User: The target is an AMP-binding enzyme C-terminal domain-containing protein from Eggerthellaceae.

Target sequence: MMLLDEKGGASDCGEAVVRTPAMMEGYYERPDLTREVLQDGWLRTGDVFARDEQGLYYFKARVKDVIKTGGENVYASEVQAVILSHPEVQDCVVKGVPDLVWGEAVAAIVQPMKGSALSPKAIQDFCKRHLASYKKPQKIGLVDDLGRDESGKVGADRMNELFSLAES

Starting minibinder: GRHYYIELKVRNKGDEKPNSSKFAVDKEGKIPRFMYDGVDVEVLEVKKNSVKVKIDGKVYELKNGEEKEIELSDGRIVDAILDIRD

Predicted structure:
Amino acid sequence: MMLLDEKGGASDCGEAVVRTPAMMEGYYERPDLTREVLQDGWLRTGDVFARDEQGLYYFKARVKDVIKTGGENVYASEVQAVILSHPEVQDCVVKGVPDLVWGEAVAAIVQPMKGSALSPKAIQDFCKRHLASYKKPQKIGLVDDLGRDESGKVGADRMNELFSLAES
Amino acid sequence: GRHYYIELKVRNKGDEKPNSSKFAVDKEGKIPRFMYDGVDVEVLEVKKNSVKVKIDGKVYELKNGEEKEIELSDGRIVDAILDIRD
Repeated sequence: MMLLDEKGGASDCGEAVVRTPAMMEGYYERPDLTREVLQDGWLRTGDVFARDEQGLYYFKARVKDVIKTGGENVYASEVQAVILSHPEVQDCVVKGVPDLVWGEAVAAIVQPMKGSALSPKAIQDFCKRHLASYKKPQKIGLVDDLGRDESGKVGADRMNELFSLAES
Repeated sequence: GRHYYIELKVRNKGDEKPNSSKFAVDKEGKIPRFMYDGVDVEVLEVKKNSVKVKIDGKVYELKNGEEKEIELSDGRIVDAILDIRD
């Protein structure tokens, strides 16, 4: 297994790619992941890992959940986990949204507990205490209901509405 | 349908290039409270050609197409713009 940076170079943190002769001979993986075959039989896993000094690998995020803000990588799942740890937060979603200055900005839509007086500022301050400063959400909206479907997902149309991606 | 957008252009006093973001609100204010770049906005009322908002403790009525310049208590400048699209 090898980790690739954004330019396709070897790295200690990046998307994991795997190569196995068995996969090249008709072995395949199913169906909750989309994988791409790179040149010379390397397969993109769609997962970001970091490798420590002992050579141990640990999962960081899914590639699609990485937010690229101001030249930094922010994992949406890490930000989401911090926001969900707030006692007045019932649910949230985190996503990168287009931003003219940063390329992408970290955005969060938060469903507070019923009756909570939680503000976007309080959520951002909480994030500042638990995350490096560049990871904090710069765009925060509150809603009464995220609108998760029966599978527990927020559908694509609802996500667009929540994150205000109205580019006319 | 009719769509309401609030754009915030946030800058330090004396700076020419603001950071900006746009938020979709509907006519019922489905996202009644949001924040960009530390600017907290509460949507109080959505009218046919205007939106009433609370920013930095003060109430403003944004009319479609008007740029409202607001000096925040922290010394920054926000230009708030309501954009209504049919």

Advisor: Every structure and change in binding described here is computed, not measured.

User: The first round is N19R, on the binder's second strand, where N19 only grazes target V101. Is it correct to say that this variant is predicted to outperform the starting binder?

Advisor: Correct; it is predicted to bind better. R19 forms a salt bridge with target D99, lies against V101 and W102, and hydrogen-bonds to Q138. Arginine probably suits this patch by combining a long nonpolar stem with a positive tip. The variant becomes the parent sequence, on which further mutations are made.

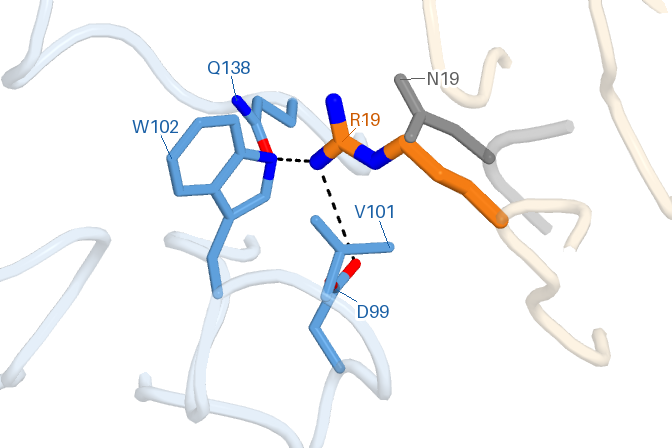
N19R beside target D99, V101, W102 and Q138, with the old side chain gray, the new one orange and target residues blue. Each close-up shows one of several predicted models, with close polar atoms joined by dashes; the text counts only contacts that most of the models share.

User: R19E+F23W changes that arginine and binder F23, which rests against target K139. Would predicted binding be better or worse?

Advisor: Far worse, and the binder can no longer be placed reliably. Glutamate may repel target D99 and tryptophan may be too bulky, but their effects cannot be separated. The parent sequence stays.

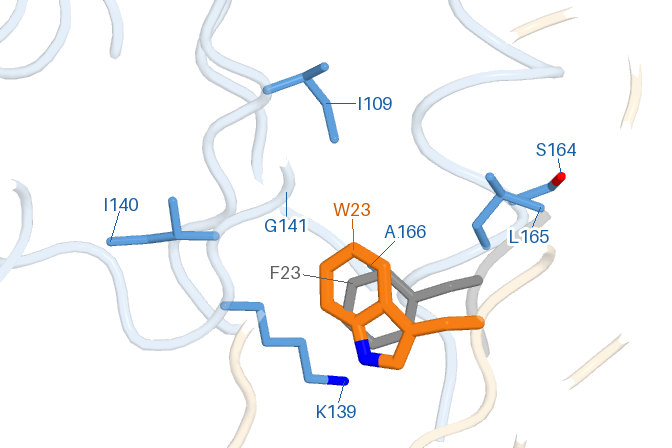
F23W with target K139, I140, G141 and S164.

User: Binder K30 forms a salt bridge with target E161 near the like-charged R158, while binder F34 brushes target P120, I140 and G141. What verdict would you give K30W+F34L?

Advisor: Unfavourable; predicted binding goes down. W30 lies against target I109, V143 and L162, and L34 makes little contact. The salt bridge goes, and the backbone hydrogen bond with target L142 moves from binder R33 to I31. This rearrangement may cost more than the new packing returns. Neither mutation is kept.

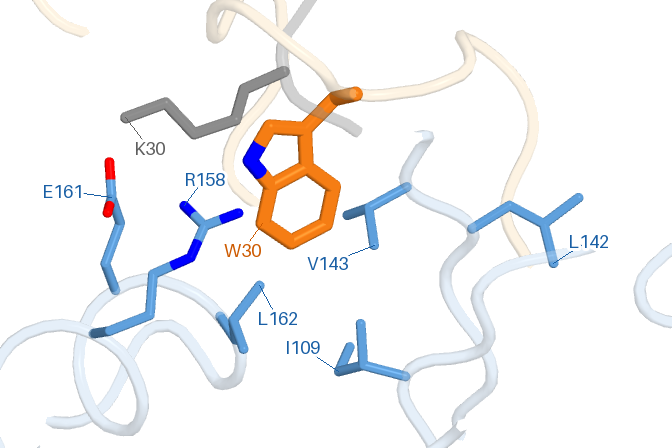
K30W with target I109, V143, E161 and L162.

User: Suppose R19M+K30Y were present, replacing the salt-bridge partners of target D99 and E161. Would this be a poorer binder in the predictions?

Advisor: Yes, a much poorer one, with no dependable bound arrangement. Losing both positive charges could explain it, though neither mutation can be blamed alone. Both are dropped.

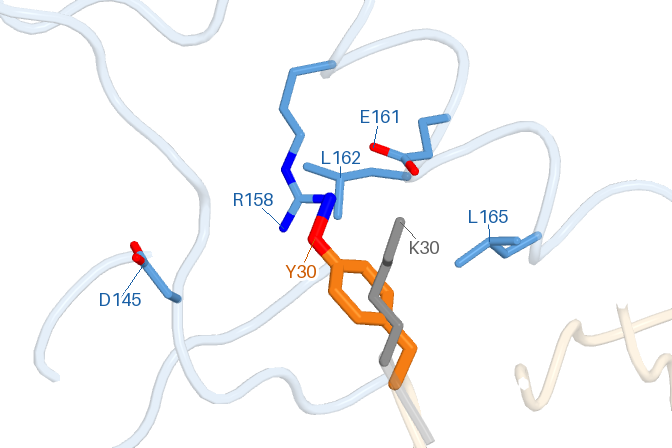
K30Y with target R158, E161 and L162.

User: Binder S21 hydrogen-bonds to target K139, and binder R85 skims target A166 and E167. Which direction does predicted affinity move with S21Y+R85H?

Advisor: Sharply downward. Y21 leans on target K139, but that lysine loses its hydrogen bonds to the serine and to binder K22's backbone. H85 makes no lasting contact. Disturbed bonding around K139 is a plausible cause, although R85H may contribute. The parent sequence stands.

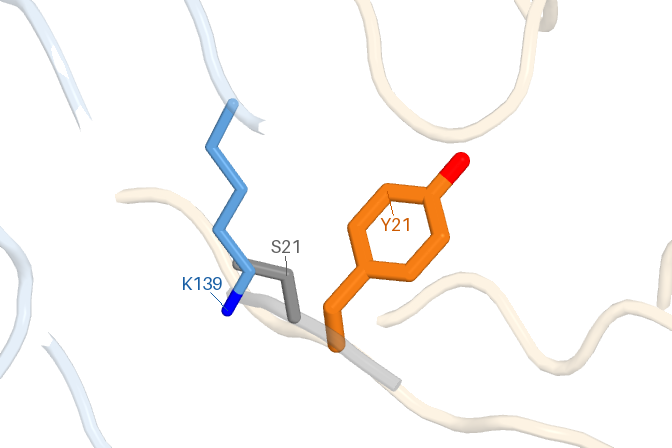
S21Y beside target K139.

User: G29V changes a binder loop glycine that has no stable contact with the target. Is it correct to expect this variant to outperform the parent sequence?

Advisor: Correct; modelled binding improves. V29 settles against target E161 and L162, and binder K30 no longer sits close to the positive target R158. Added nonpolar contact and reduced repulsion may both help. G29V is carried forward.

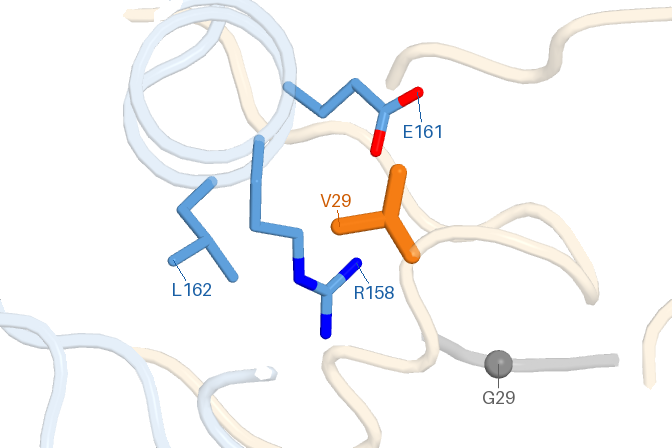
G29V near target R158, E161 and L162, with the old binder laid onto the new pose.

User: On the binder's third strand, Y36 hydrogen-bonds to target D99 and lies against K139. Would predicted binding be better or worse after Y36N?

Advisor: Much worse. N36 hydrogen-bonds to target K139, but binder S21 and K22 lose their bonds to it. The aromatic ring probably helps position the lysine for those partners. Y36 stays.

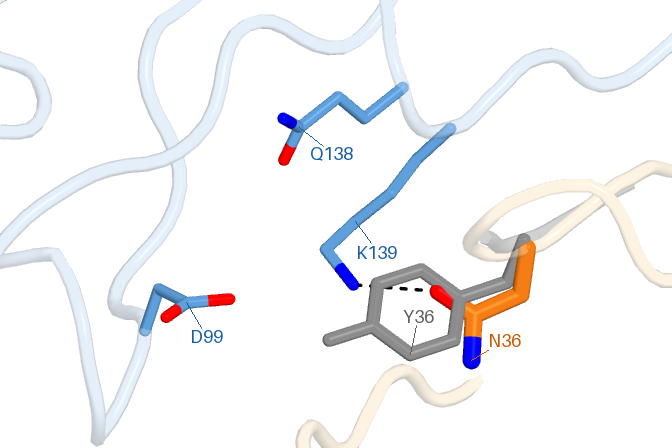
Y36N with target D99, Q138 and K139.

User: A24H+Y36F changes the same tyrosine and binder A24, whose backbone hydrogen-bonds to target S164. What is your verdict?

Advisor: Favourable; computed binding goes up. H24 keeps the backbone bond, and F36 still rests on target K139. Target D99 loses its bond to the tyrosine hydroxyl but regains the salt bridge with binder R19, which had lapsed in the parent sequence. The hydroxyl seems dispensable, though either mutation could supply the gain. Both are kept.

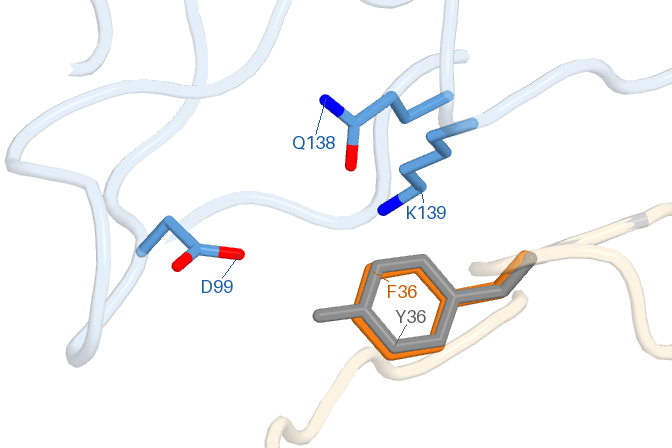
Y36F with target D99, Q138 and K139.

User: Binder P32 lightly touches target L142, as binder D40 does target P120 and K121. Suppose P32K+D40E were present. Would you expect a poorer binder?

Advisor: No, a better one is predicted. K32 remains marginal, E40 reaches target K121 and hydrogen-bonds to its backbone, and binder R33 gains contact with target S119. Glutamate's extra length may help, as may removing a proline from a strand. Both join the parent sequence.

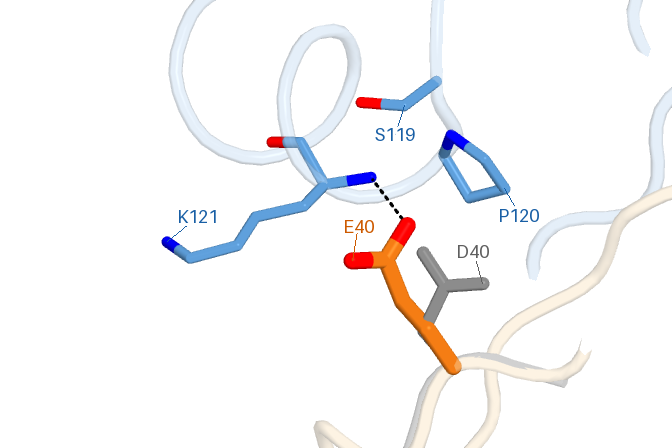
D40E with target S119, P120 and K121.

User: Binder R19 engages target D99, V101, W102 and Q138. Which way does modelled affinity move with R19Y?

Advisor: Steeply downward. Of those partners, Y19 retains only V101, and binder E40 also loses hold of target K121. A rigid, neutral ring apparently cannot replace arginine's charge and reach. R19 stays.

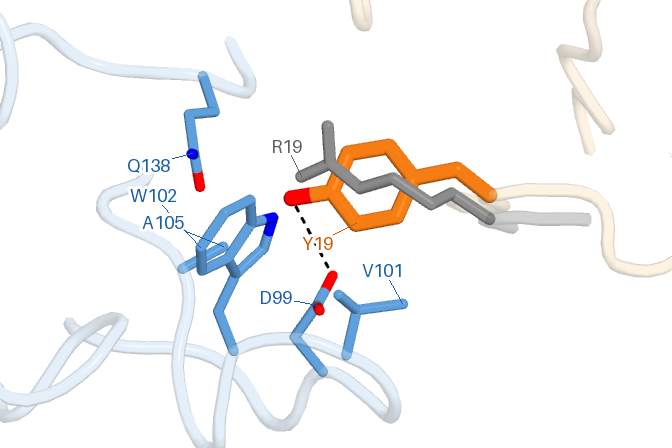
R19Y with target D99, V101, W102 and Q138.

User: F23L replaces a binder ring lying against target K139. Is it correct to say that it beats the parent sequence in predicted binding?

Advisor: Incorrect; it falls far short. L23 loses that contact and merely grazes target S164. The broad aromatic face probably supports the lysine's hydrocarbon stem in a way leucine cannot. F23 is retained.

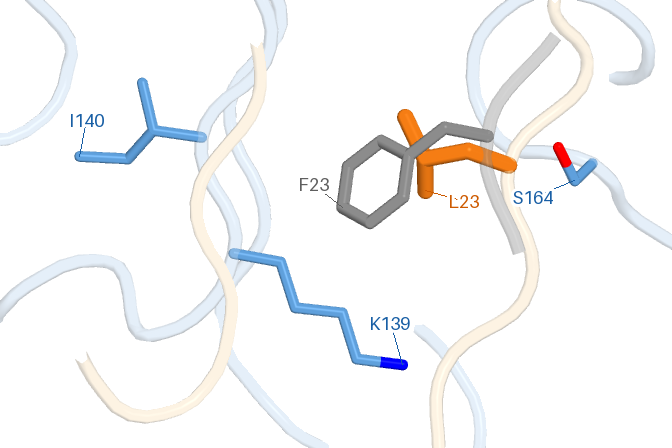
F23L with target K139, I140 and S164.

User: Binder K22 hydrogen-bonds through its backbone to target K139 and S164. Would predicted binding be better or worse after K22L?

Advisor: Neither, it should be similar. L22 keeps both bonds and adds contact with target S164. This position seems to work mainly through its backbone. The mutation is not adopted.

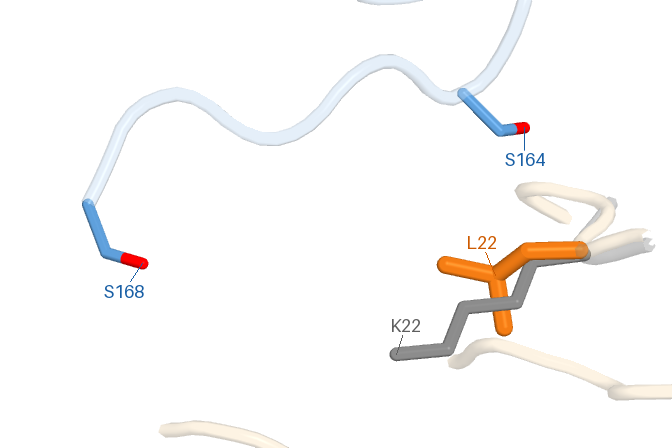
K22L with target S164 and S168.

User: Binder E28 makes a backbone hydrogen bond to target R158 and sits near the like-charged E161. What verdict would you give E28N?

Advisor: Neutral; predicted binding is flat. N28 preserves the bond and removes the charge, suggesting that repulsion at this loop costs little. The parent sequence keeps E28.

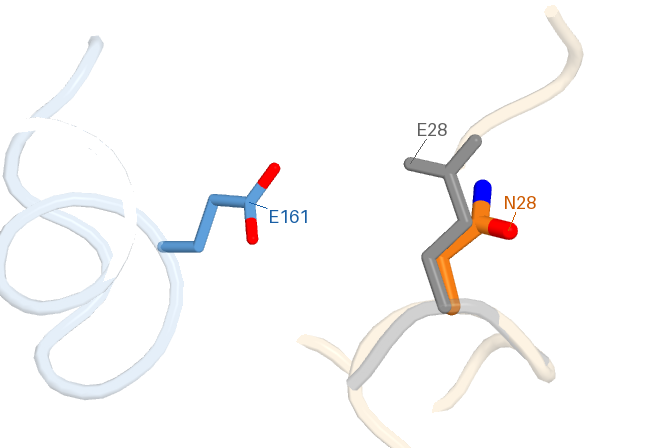
E28N beside target E161.

User: Suppose R19M+F36M were present, replacing the arginine paired with target D99 and a ring resting on target K139. Would the modelled binder be poorer?

Advisor: Yes, far poorer. M19 still touches target V101 and W102 but loses the bonds to D99 and Q138, while M36 stays against target K139. The missing polar bonds are a likely cause, consistent with R19Y, although losing the ring may also matter. Neither is kept.

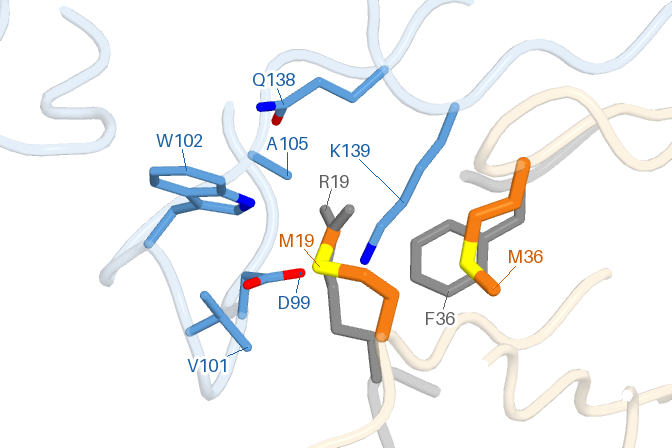
R19M+F36M with target D99, V101, W102, Q138 and K139.

User: Binder F34 skims target P120, I140 and G141. Binder M35 nestles against target P120, K121 and Q124 and pairs backbones with I140. Where does predicted affinity go with F34Y+M35G?

Advisor: Far downward. Y34 sits more closely on target I140 and G141, but G35 keeps only the backbone bond, and binder S21, K22 and F23 lose their contacts with target K139. Glycine may leave a gap and loosen the strand, though the tyrosine's role is unresolved. Both are discarded.

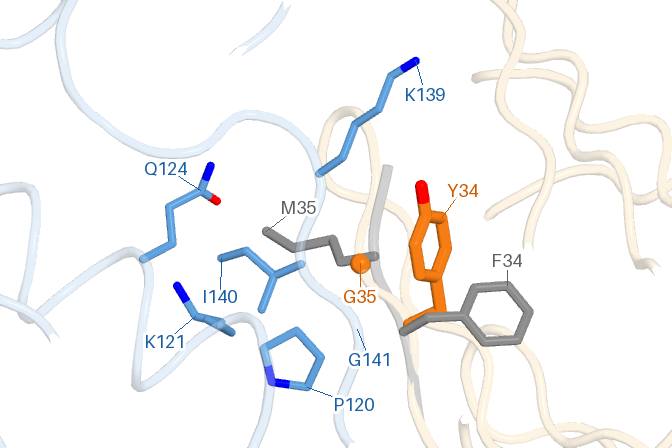
F34Y+M35G with target P120, K121, Q124, I140 and G141.

User: Binder K32 has only glancing contact with target L142. Is it correct to expect K32E to outperform the parent sequence?

Advisor: Incorrect; predicted performance is on par. E32 makes the same faint contact, so charge seems unimportant here. K32 stays.

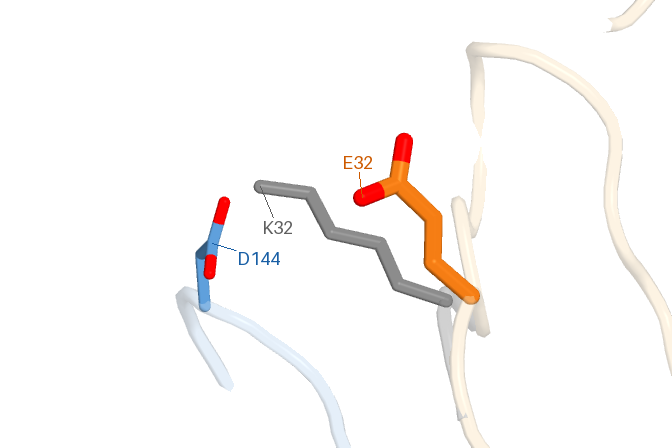
K32E with target D144.

User: M35W replaces the binder methionine against target P120, K121 and Q124. Would computed binding be better or worse?

Advisor: Worse, apparently. W35 keeps those contacts and the backbone bond, and also presses on target Q138 and I140, while binder E40 shifts its packing from target K121 to P120. The contacts do not clearly explain the decline, though crowding is possible. M35 remains.

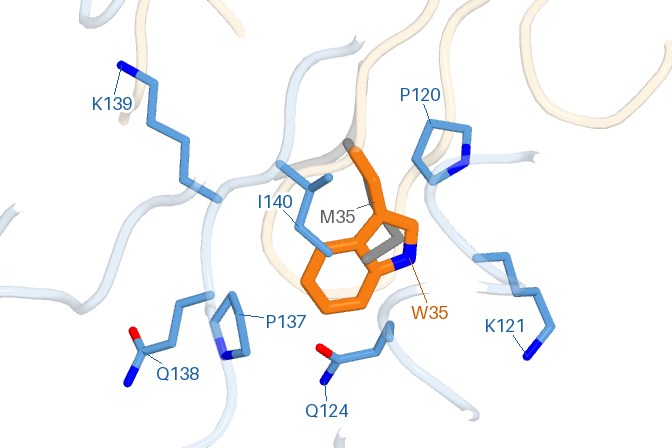
M35W with target P120, K121, Q124, Q138 and I140.

User: What is your verdict on K32A, which trims the binder lysine brushing target L142?

Advisor: Neutral; modelled binding holds level, although binder H24 loses a hydrogen bond to the backbone of target E161. A32 still brushes target L142. Since lysine, glutamate and alanine fare alike, the gain from P32K+D40E probably comes from losing proline, adding E40, or both. The parent sequence is unchanged.

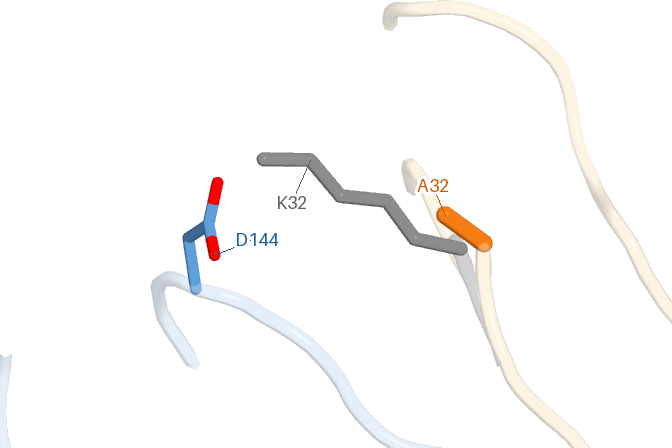
K32A with target D144.

User: Which design is best overall, and what does this target want from a binder?

Advisor: The best carries N19R+A24H+G29V+P32K+Y36F+D40E. It is predicted to bind far better than the start, with a confidently modelled interface.

Final sequence: GRHYYIELKVRNKGDEKPRSSKFHVDKEVKIKRFMFDGVEVEVLEVKKNSVKVKIDGKVYELKNGEEKEIELSDGRIVDAILDIRD

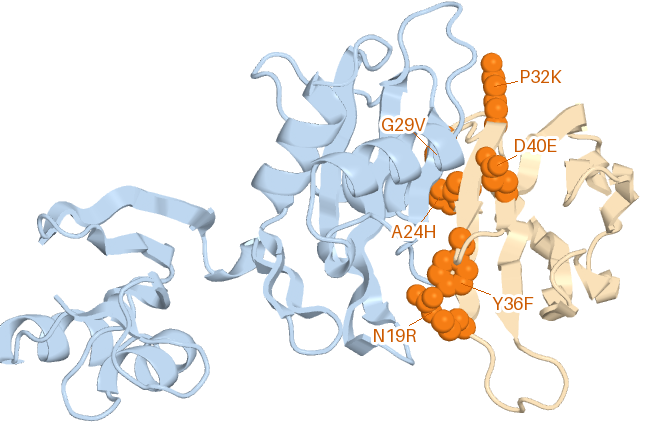
The final complex, with the target pale blue, the binder pale orange and side chains that differ from the start as orange spheres.

The predictions favor a binder that pairs its backbone along the target's, with binder R33, M35 and D37 bonding to target L142, I140 and Q138. Target K139 appears central, held by hydrogen bonds from binder S21 and the K22 backbone and by rings at 23 and 36. At binder position 19, arginine is preferred, probably because it meets target D99 and Q138 while covering V101 and W102.

The favored design also has valine at 29 against target E161 and L162, and flexible methionine at 35 against the target helix bearing P120, K121 and Q124. Binder H24 and E40 add hydrogen bonds, though neither is tested alone. Binder positions 22, 28 and 32 tolerate the substitutions tried.

The predictions argue against removing the positive charge at 19, giving up the ring at 23 or 36, or placing tryptophan at 35. Aromatics at 21 or 30 and glycine at 35 also look risky, but that evidence comes only from paired mutations.